Target, a carboxymuconolactone decarboxylase-like domain-containing protein from Actinomycetes: MQARMTNPAYVLPGAMKGIGTLFQAIGEGGLRQDVAEIVGLRASQINGCGACVHGHTANLRKAGVSEERIAAVAAWRHAPFFSDAERAALKLTEAMTRLSDLSEESVPDALWDEVADHFDEKEISALILTVSVTNMFNRINTTIKEPAGTTWG

Starting minibinder, 67 residues: MALYDPVAVYELDDNTELLVPMPPGLTFDEAEEIAEEVIKELPGDPERAAKEIKERMNADSYKLIKR

Backbone model:
């Protein structure tokens, strides 16, 4: 199993530099690494990105997140393993990932208020950008059929 | 190559970029300091510099993009 093409971010000369700069900016937001990977995993599950699910799962293990919590991310609503802050981040992630599936406002004011109760302005900025970048990667990787388990190099 | 990690990007010379997935617990400021030190230590040797940067960052991998 192999991808349809070389990743477009490697083909176009400036693309990876822009991605690197964006991640540097996200890092300034102070969002906890485990929260960033949890939301990355959830968006990737919704979008069916096998490479991204595999990668975010591996990163969660490296960050010390238990197998019980990792396994429950896909069904977090009925799992008692997530803090109120993590649940707010997961709700936002699902809403942002399913923008076209909703008949009402994609991110209602009540959801915004819940997120703002747990995260400050810099953290929210990092959260929104993390989910957005994850969705971008999900779209790239699924479009080119990038296999799960592909490593750097 | 799958994109799912935060990535650091460094120009090693006029024709070579280094891409490194950020390991847990390392800040971008710390990674940049490592990269700057190694580039100064190994001028004109981008392949050796890339390997040294990866090792000092304790990163899982890296990729070189040549123009």
């Amino acid at each position: 199993m192999q991808a349809r093409m070389t990743n477009p971010a490697y083909v176009l000369p400036g693309a990876m530099k822009g991605i690197g700069t964006l991640f540097q900016a996200i890092g300034e937001g102070g969002l906890r690494q485990d929260v960033a990977e949890i939301v990355g995993l959830r968006a990737s599950q919704i979008n069916g990105c096998g490479a991204c699910v595999h990668g975010h799962t591996a990163n969660l293990r490296k960050a010390g997140v238990s197998e019980e919590r990792i396994a429950a991310v896909a069904a977090w609503r009925h799992a008692p393993f997530f803090s109120d802050a993590e649940r707010a981040a997961l709700k936002l992630t699902e809403a942002m990932t399913r923008l076209s599936d909703l008949s009402e406002e994609s991110v209602p004011d009540a959801l915004w208020d819940e997120v703002a109760d747990h995260f400050d302005e810099k953290e929210i900025s990092a959260l929104i950008l993390t989910v957005s970048v994850t969705n971008m990667f999900n779209r790239i990787n699924t479009t080119i059929k990038e296999p799960a388990g592909t490593t750097w190099g | 190559m799958a994109l799912y990690d935060p990535v650091a990007v460094y120009e090693l010379d006029d024709n070579t970029e280094l891409l490194v997935p950020m390991p847990p617990g390392l800040t971008f400021d710390e990674a940049e300091e490592i990269a700057e030190e190694v580039i100064k230590e190994l001028p004109g040797d981008p392949e050796r510099a890339a390997k040294e940067i990866k090792e000092r960052m304790n990163a899982d991998s890296y990729k070189l993009i040549k123009r």

The site is mostly helical. The binder's N-terminal loop lies against target Gly55, Asn59, Phe137 and Asn141, while its strands cover target Tyr10, Met16, Phe23 and the loop residue Trp152. All structures and binding changes here are computed, not measured. Replaced residues always belong to the binder, and the partners they touch to the target.

The first mutant combines the loop replacements Ala2Arg and Tyr62Phe. Ala2 grazes Tyr10, Ala51, Glu146, Thr150 and Trp152, and Tyr62 grazes Gly153. Predicted binding is impaired relative to the start. No reliable complex emerges, so crowding by arginine is only a conjecture.

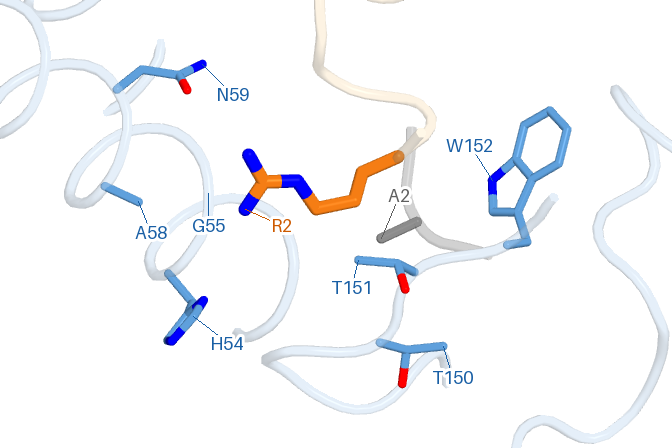
Ala2Arg near target His54 and Trp152, with the old side chain gray, the new one orange and target residues blue. In every panel, a dashed line is a polar contact in that particular model; a bond that most other predictions lack is treated as absent in the text.

Leu3Tyr, Leu19Phe and Glu32Arg come next. Leu3 rests on Asn7, Met16 and Phe137, strand residue Leu19 on Tyr10, Met16 and Trp152, and helical Glu32 brushes Gln24. Following these replacements, the binder is predicted to bind more weakly. Its placement is uncertain; the rings may be too bulky for the leucine sites.

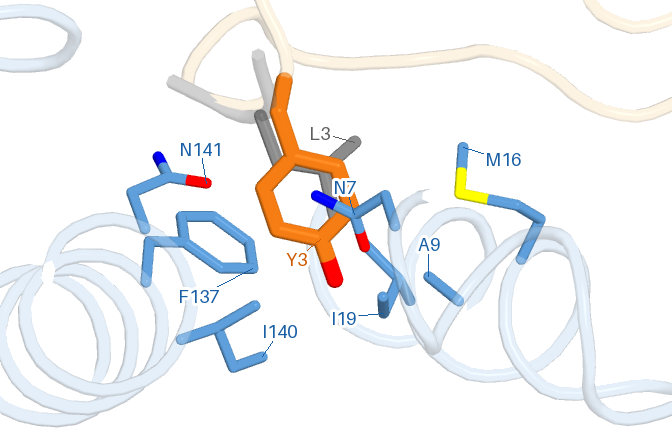
Leu3Tyr near target Met16 and Phe137.

Tyr4Arg, Glu17Gln and Tyr62Trp alter a loop contact with Gly55, light strand contacts with Pro13 and Lys17, and a marginal one with Gly153, respectively. Predicted affinity stays about the same. Arg4 still meets Gly55 and the other two remain peripheral, which may explain the tolerance.

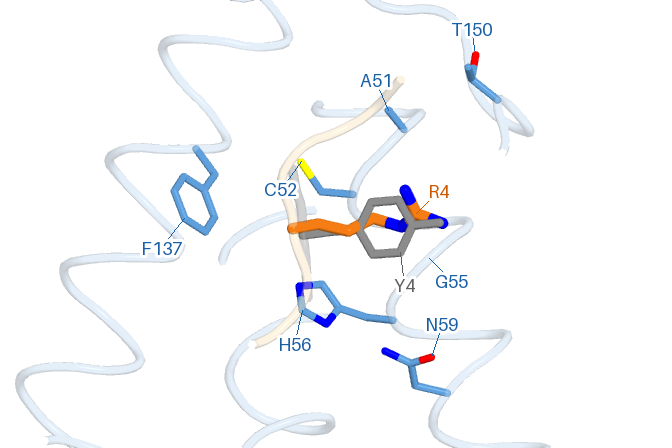
Tyr4Arg near target Gly55 and His56.

Asp5Leu, Pro24Arg and Lys63Met change a loop aspartate hydrogen-bonded to Asn59, a loop proline skirting Gln33 and Lys62, and a strand lysine lying on Tyr10. The model expects diminished binding. It gives no dependable geometry to show which replacement is responsible.

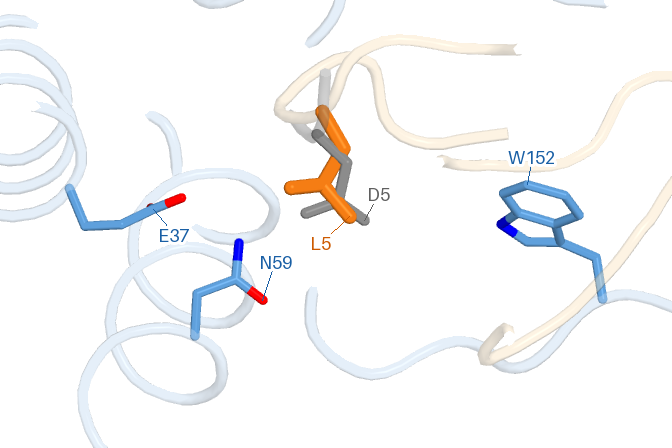
Asp5Leu near target Glu37 and Asn59.

Ala2Ser and Lys63Ile revisit the lightly engaged alanine and the lysine on Tyr10. This mutant's computed binding is impaired. Its position is unresolved, though branched isoleucine may follow the tyrosine ring less well than flexible lysine.

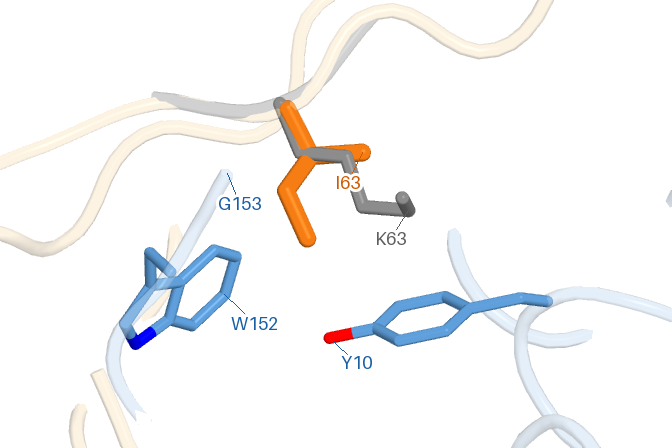
Lys63Ile, overlaid on the earlier design's pose, near target Tyr10 and Trp152.

Ala2Leu and Leu3Lys alter the same alanine and the leucine against Met16 and Phe137. The resulting binder is predicted to bind more weakly. No trustworthy pose results, but a charge among these nonpolar partners would plausibly be costly.

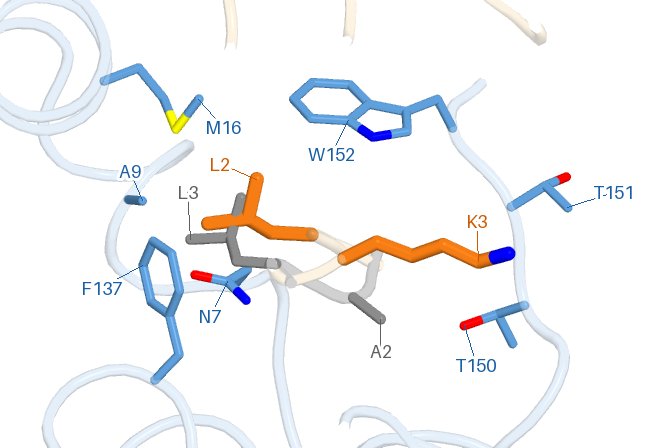
Leu3Lys and Ala2Leu near target Met16, Phe137 and Trp152.

Pro6Val and Leu19Gln change the loop contact with Phe23 and the strand contact with Tyr10, Met16 and Trp152. Affinity is expected to decrease. The binding mode is unclear; lost loop rigidity or a polar amide on a hydrophobic patch could contribute.

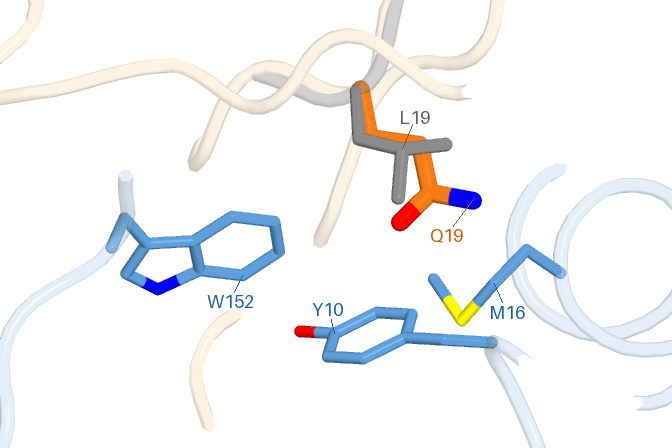
Leu19Gln, overlaid on the earlier design's pose, near target Tyr10, Met16 and Trp152.

Ala2Lys and Tyr4Lys put positive charges in place of the alanine near Glu146 and the tyrosine on Gly55. The model anticipates diminished binding. It cannot place the binder with confidence, leaving the cause open.

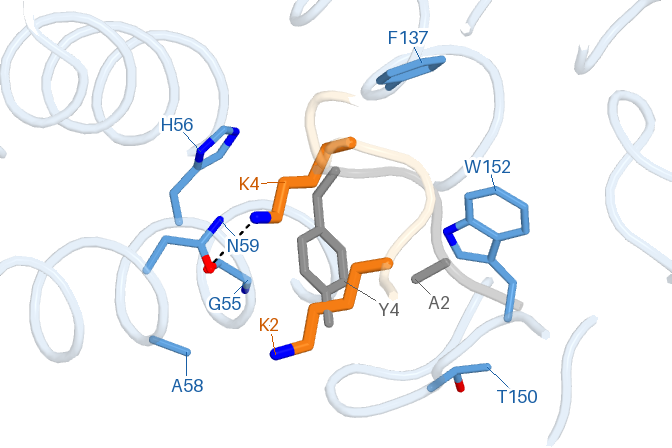
Tyr4Lys and Ala2Lys near target Gly55, His56 and Trp152.

Asp5Gly and Ser61Gly remove loop side chains that bond to Asn59 and lean on Trp152, respectively. Predicted binding is greatly improved, and this becomes the best design so far. Gly5 just reaches Phe23, His56 and Phe137, and Gly61 grazes Trp152. The backbones of binder Met1 and Tyr4 gain hydrogen bonds to Tyr10 and His56, and binder Pro24 settles on Asn59. Glycine may let the N-terminal loop seat more closely, although neither replacement is tested alone.

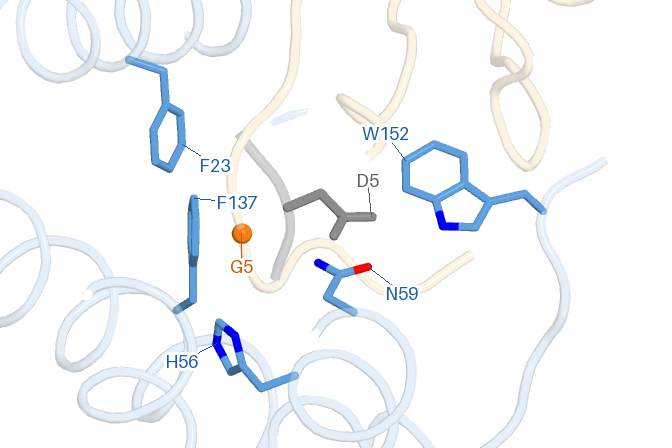
Asp5Gly near target Phe23, His56, Asn59 and Phe137.

On this background, Pro21Lys and Asp60Ser alter a strand proline on Trp152 and a loop aspartate salt-bridged to Lys62. The mutant is modelled as binding more weakly. Lys21 keeps the tryptophan contact, but Ser60 cannot form the salt bridge, a likely part of the cost.

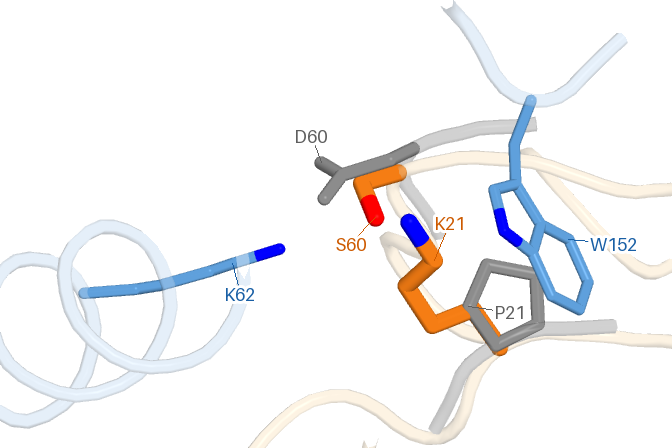
Asp60Ser and Pro21Lys near target Lys62 and Trp152.

Tyr4Val and Pro21Leu replace the ring now lying on Cys52, Gly55 and His56, and the proline on Trp152. Predicted affinity falls sharply. Both new residues keep those partners, but the backbone bonds to target His56 and Tyr10 disappear, suggesting a less well seated loop.

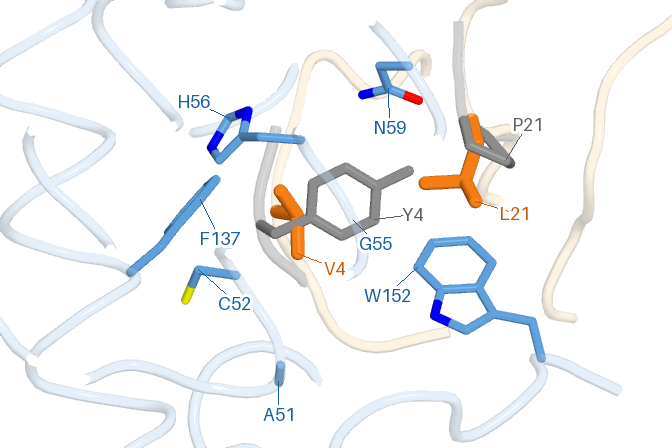
Tyr4Val and Pro21Leu near target Cys52, His56 and Trp152.

Gly5Tyr and Pro24Leu enlarge the glycine beside Phe23, His56 and Phe137 and the proline on Asn59, Lys62 and Ala63. The model expects greatly diminished binding. No convincing complex forms, perhaps because the loop has no room for tyrosine at position 5.

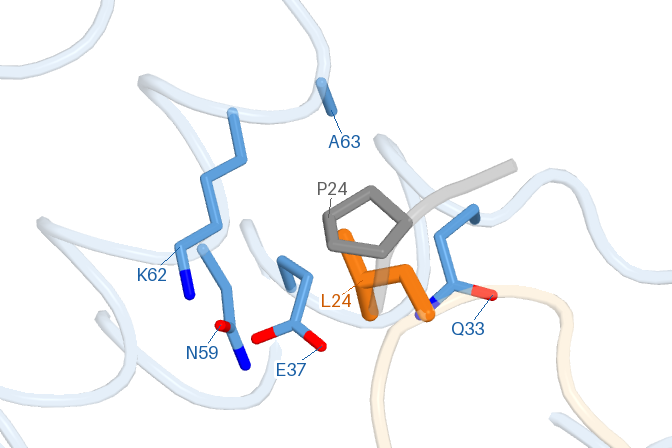
Pro24Leu near target Asn59, Lys62 and Ala63.

Tyr4Leu and Glu11Arg change the ring on Cys52, Gly55 and His56 and a strand glutamate close to Lys17. Computed binding is severely impaired. Leu4 retains the packing without the His56 backbone bond, and Arg11 finds no lasting partner. Poorer loop seating and repulsion from target Lys17 may both contribute.

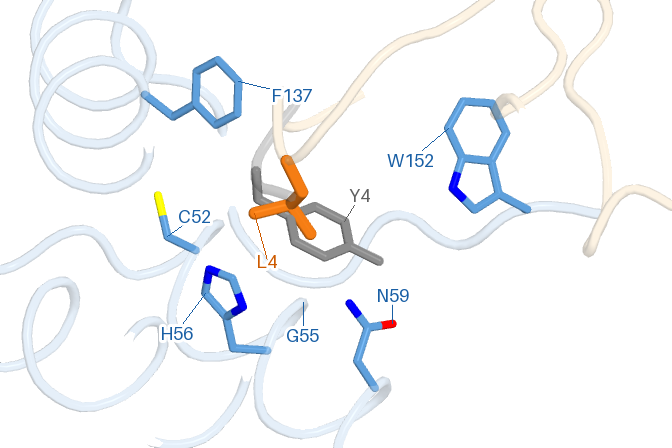
Tyr4Leu near target Cys52, Gly55 and His56.

Tyr4Phe removes the hydroxyl from that same ring, while Gly61Gln adds a side chain where glycine grazes Trp152. The binder is predicted to bind more strongly, and both replacements are kept. Phe4 preserves the His56 bond and also reaches Asn59; Gln61 meets Thr151 and hydrogen-bonds to the Trp152 backbone. Either could account for the gain.

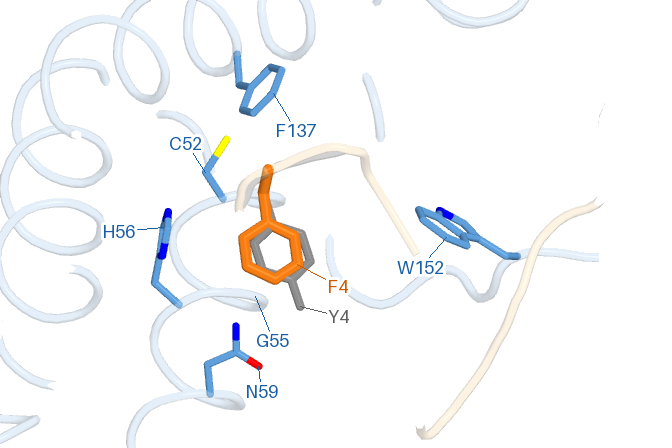
Tyr4Phe near target Gly55, His56 and Asn59.

Phe4Lys and Pro21Ser put polar residues in place of this phenylalanine and the proline on Trp152. Affinity is expected to drop steeply. The pose is unreliable, but loss of nonpolar packing at both sites is a reasonable explanation.

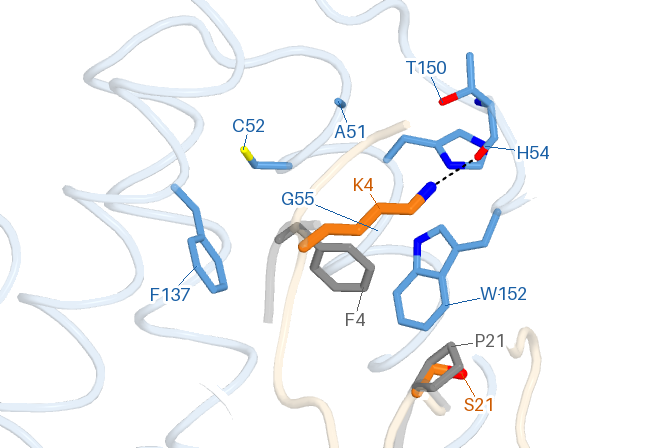
Phe4Lys and Pro21Ser near target Cys52, Gly55 and Trp152.

Glu17Leu and Pro24Phe replace a glutamate brushing Met16 and Lys17 and the proline against Lys62 and Ala63. The model expects improved binding, making this the best design so far. Leu17 lies on Pro13 and Lys17, and Phe24 spans Gln33, Asp34 and Ala63. Together they appear to extend nonpolar packing at the edges of the site.

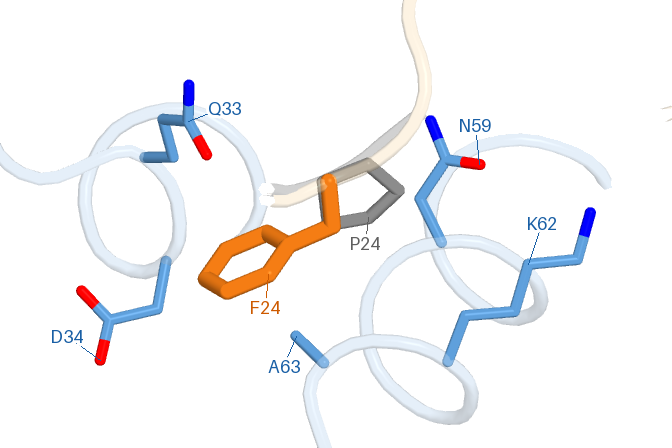
Pro24Phe near target Gln33, Asp34 and Ala63.

Ala2Gln and Phe4Val alter the alanine now against Glu146 and the ring on Cys52, Gly55, His56 and Asn59. Predicted binding is impaired. Gln2 adds hydrogen bonds, including to Ala51, His54 and Gly149, but Val4 loses Asn59 and the His56 bond, and binder Met1 loses backbone bonds to Thr150, Thr151 and Trp152. The new bonds apparently fail to offset these losses.

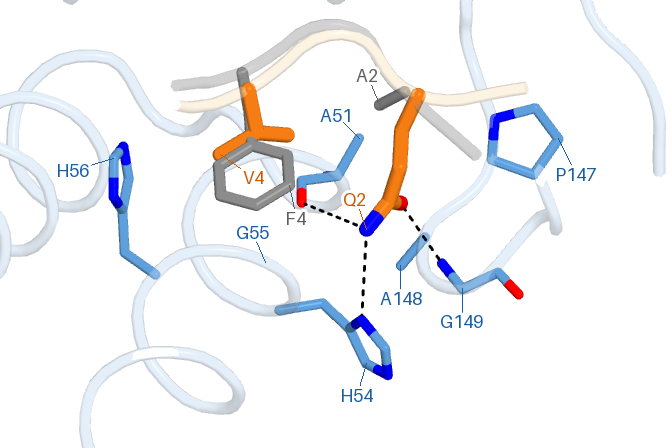
Ala2Gln and Phe4Val near target Ala51, His54 and His56.

Met1Gly, Leu19Ala and Arg67Lys are made together. Met1 lies along Thr151 and Trp152, Leu19 covers Tyr10, Met16 and Trp152, and C-terminal Arg67 touches Pro13 near the like charge of Lys17. The mutant is predicted to bind more strongly, and all three are carried forward. The Gly1 backbone bonds to Tyr10, Glu146, Thr150 and Thr151, Ala19 retains Met16 and Trp152, and Lys67 only skims Pro13. Binder Ala2, Leu3 and Val7 gain contacts with Trp152. Smaller side chains may allow a closer fit around that tryptophan, and eased repulsion may help.

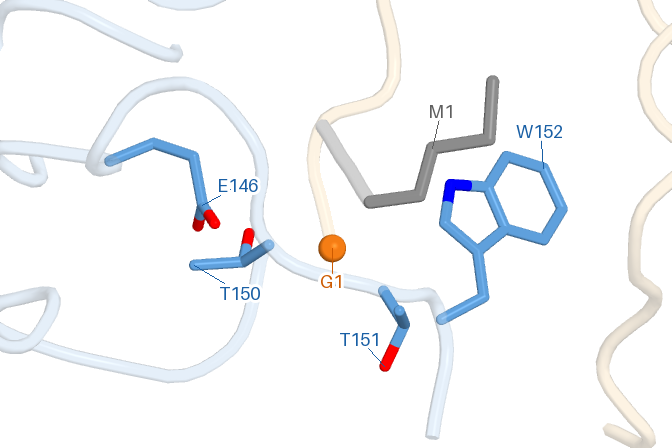
Met1Gly near target Glu146, Thr150, Thr151 and Trp152.

Gly1Phe, Val7His and Gly25Asn change that hydrogen-bonded terminus, a strand valine on Phe23 and Trp152, and a loop glycine whose backbone bonds to Gln33. Predicted affinity decreases greatly. Phe1 touches Tyr10 and Thr151 without the backbone bonds, His7 shifts to Met16, and Asn25 loses the Gln33 bond. The added bulk probably disturbs the close fit.

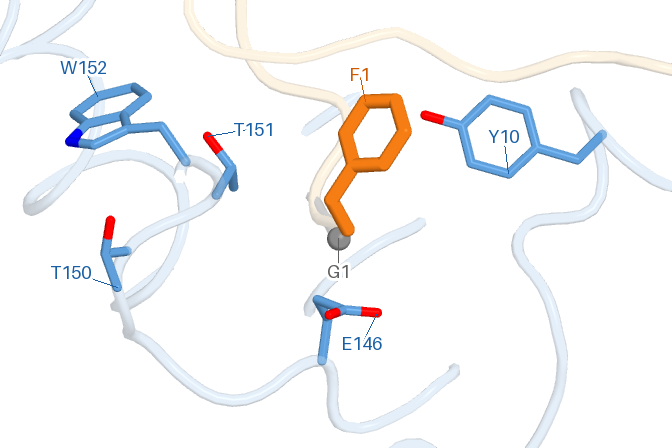
Gly1Phe near target Tyr10, Glu146 and Thr151.

The best design overall, predicted to bind far better than the start, carries Met1Gly, Tyr4Phe, Asp5Gly, Glu17Leu, Leu19Ala, Pro24Phe, Ser61Gln and Arg67Lys: GALFGPVAVYELDDNTLLAVPMPFGLTFDEAEEIAEEVIKELPGDPERAAKEIKERMNADQYKLIKK

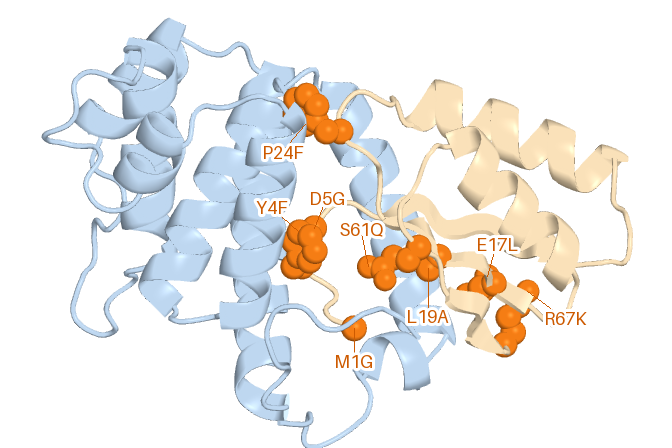
The final complex, with the target pale blue, the binder pale orange and side chains that differ from the start as orange spheres.

The predictions favor a closely seated N-terminal loop whose backbone bonds to target Tyr10, His56, Asn141, Glu146 and Thr150 to Trp152. Its preferred form has glycine at binder positions 1 and 5, alanine at 2, leucine at 3 and phenylalanine at 4. Compact nonpolar residues at binder positions 6, 7, 19 and 21 cover target Met16, Phe23 and Trp152, while larger ones at 17 and 24 reach the edges. Binder Glu11 and Asp60 pair with target Lys17 and Lys62, and binder Gln61 and Lys63 engage target Trp152 and Tyr10.

The predictions disfavor mutants with added bulk at binder positions 1, 2 or 5, polar residues on the hydrophobic patch, or loss of either acidic partner. Mutants lacking a ring at position 4 also fare worse, except for one with arginine, tolerated while binder Asp5 is still present. Because every mutant combines replacements, each preference at a single position remains an inference.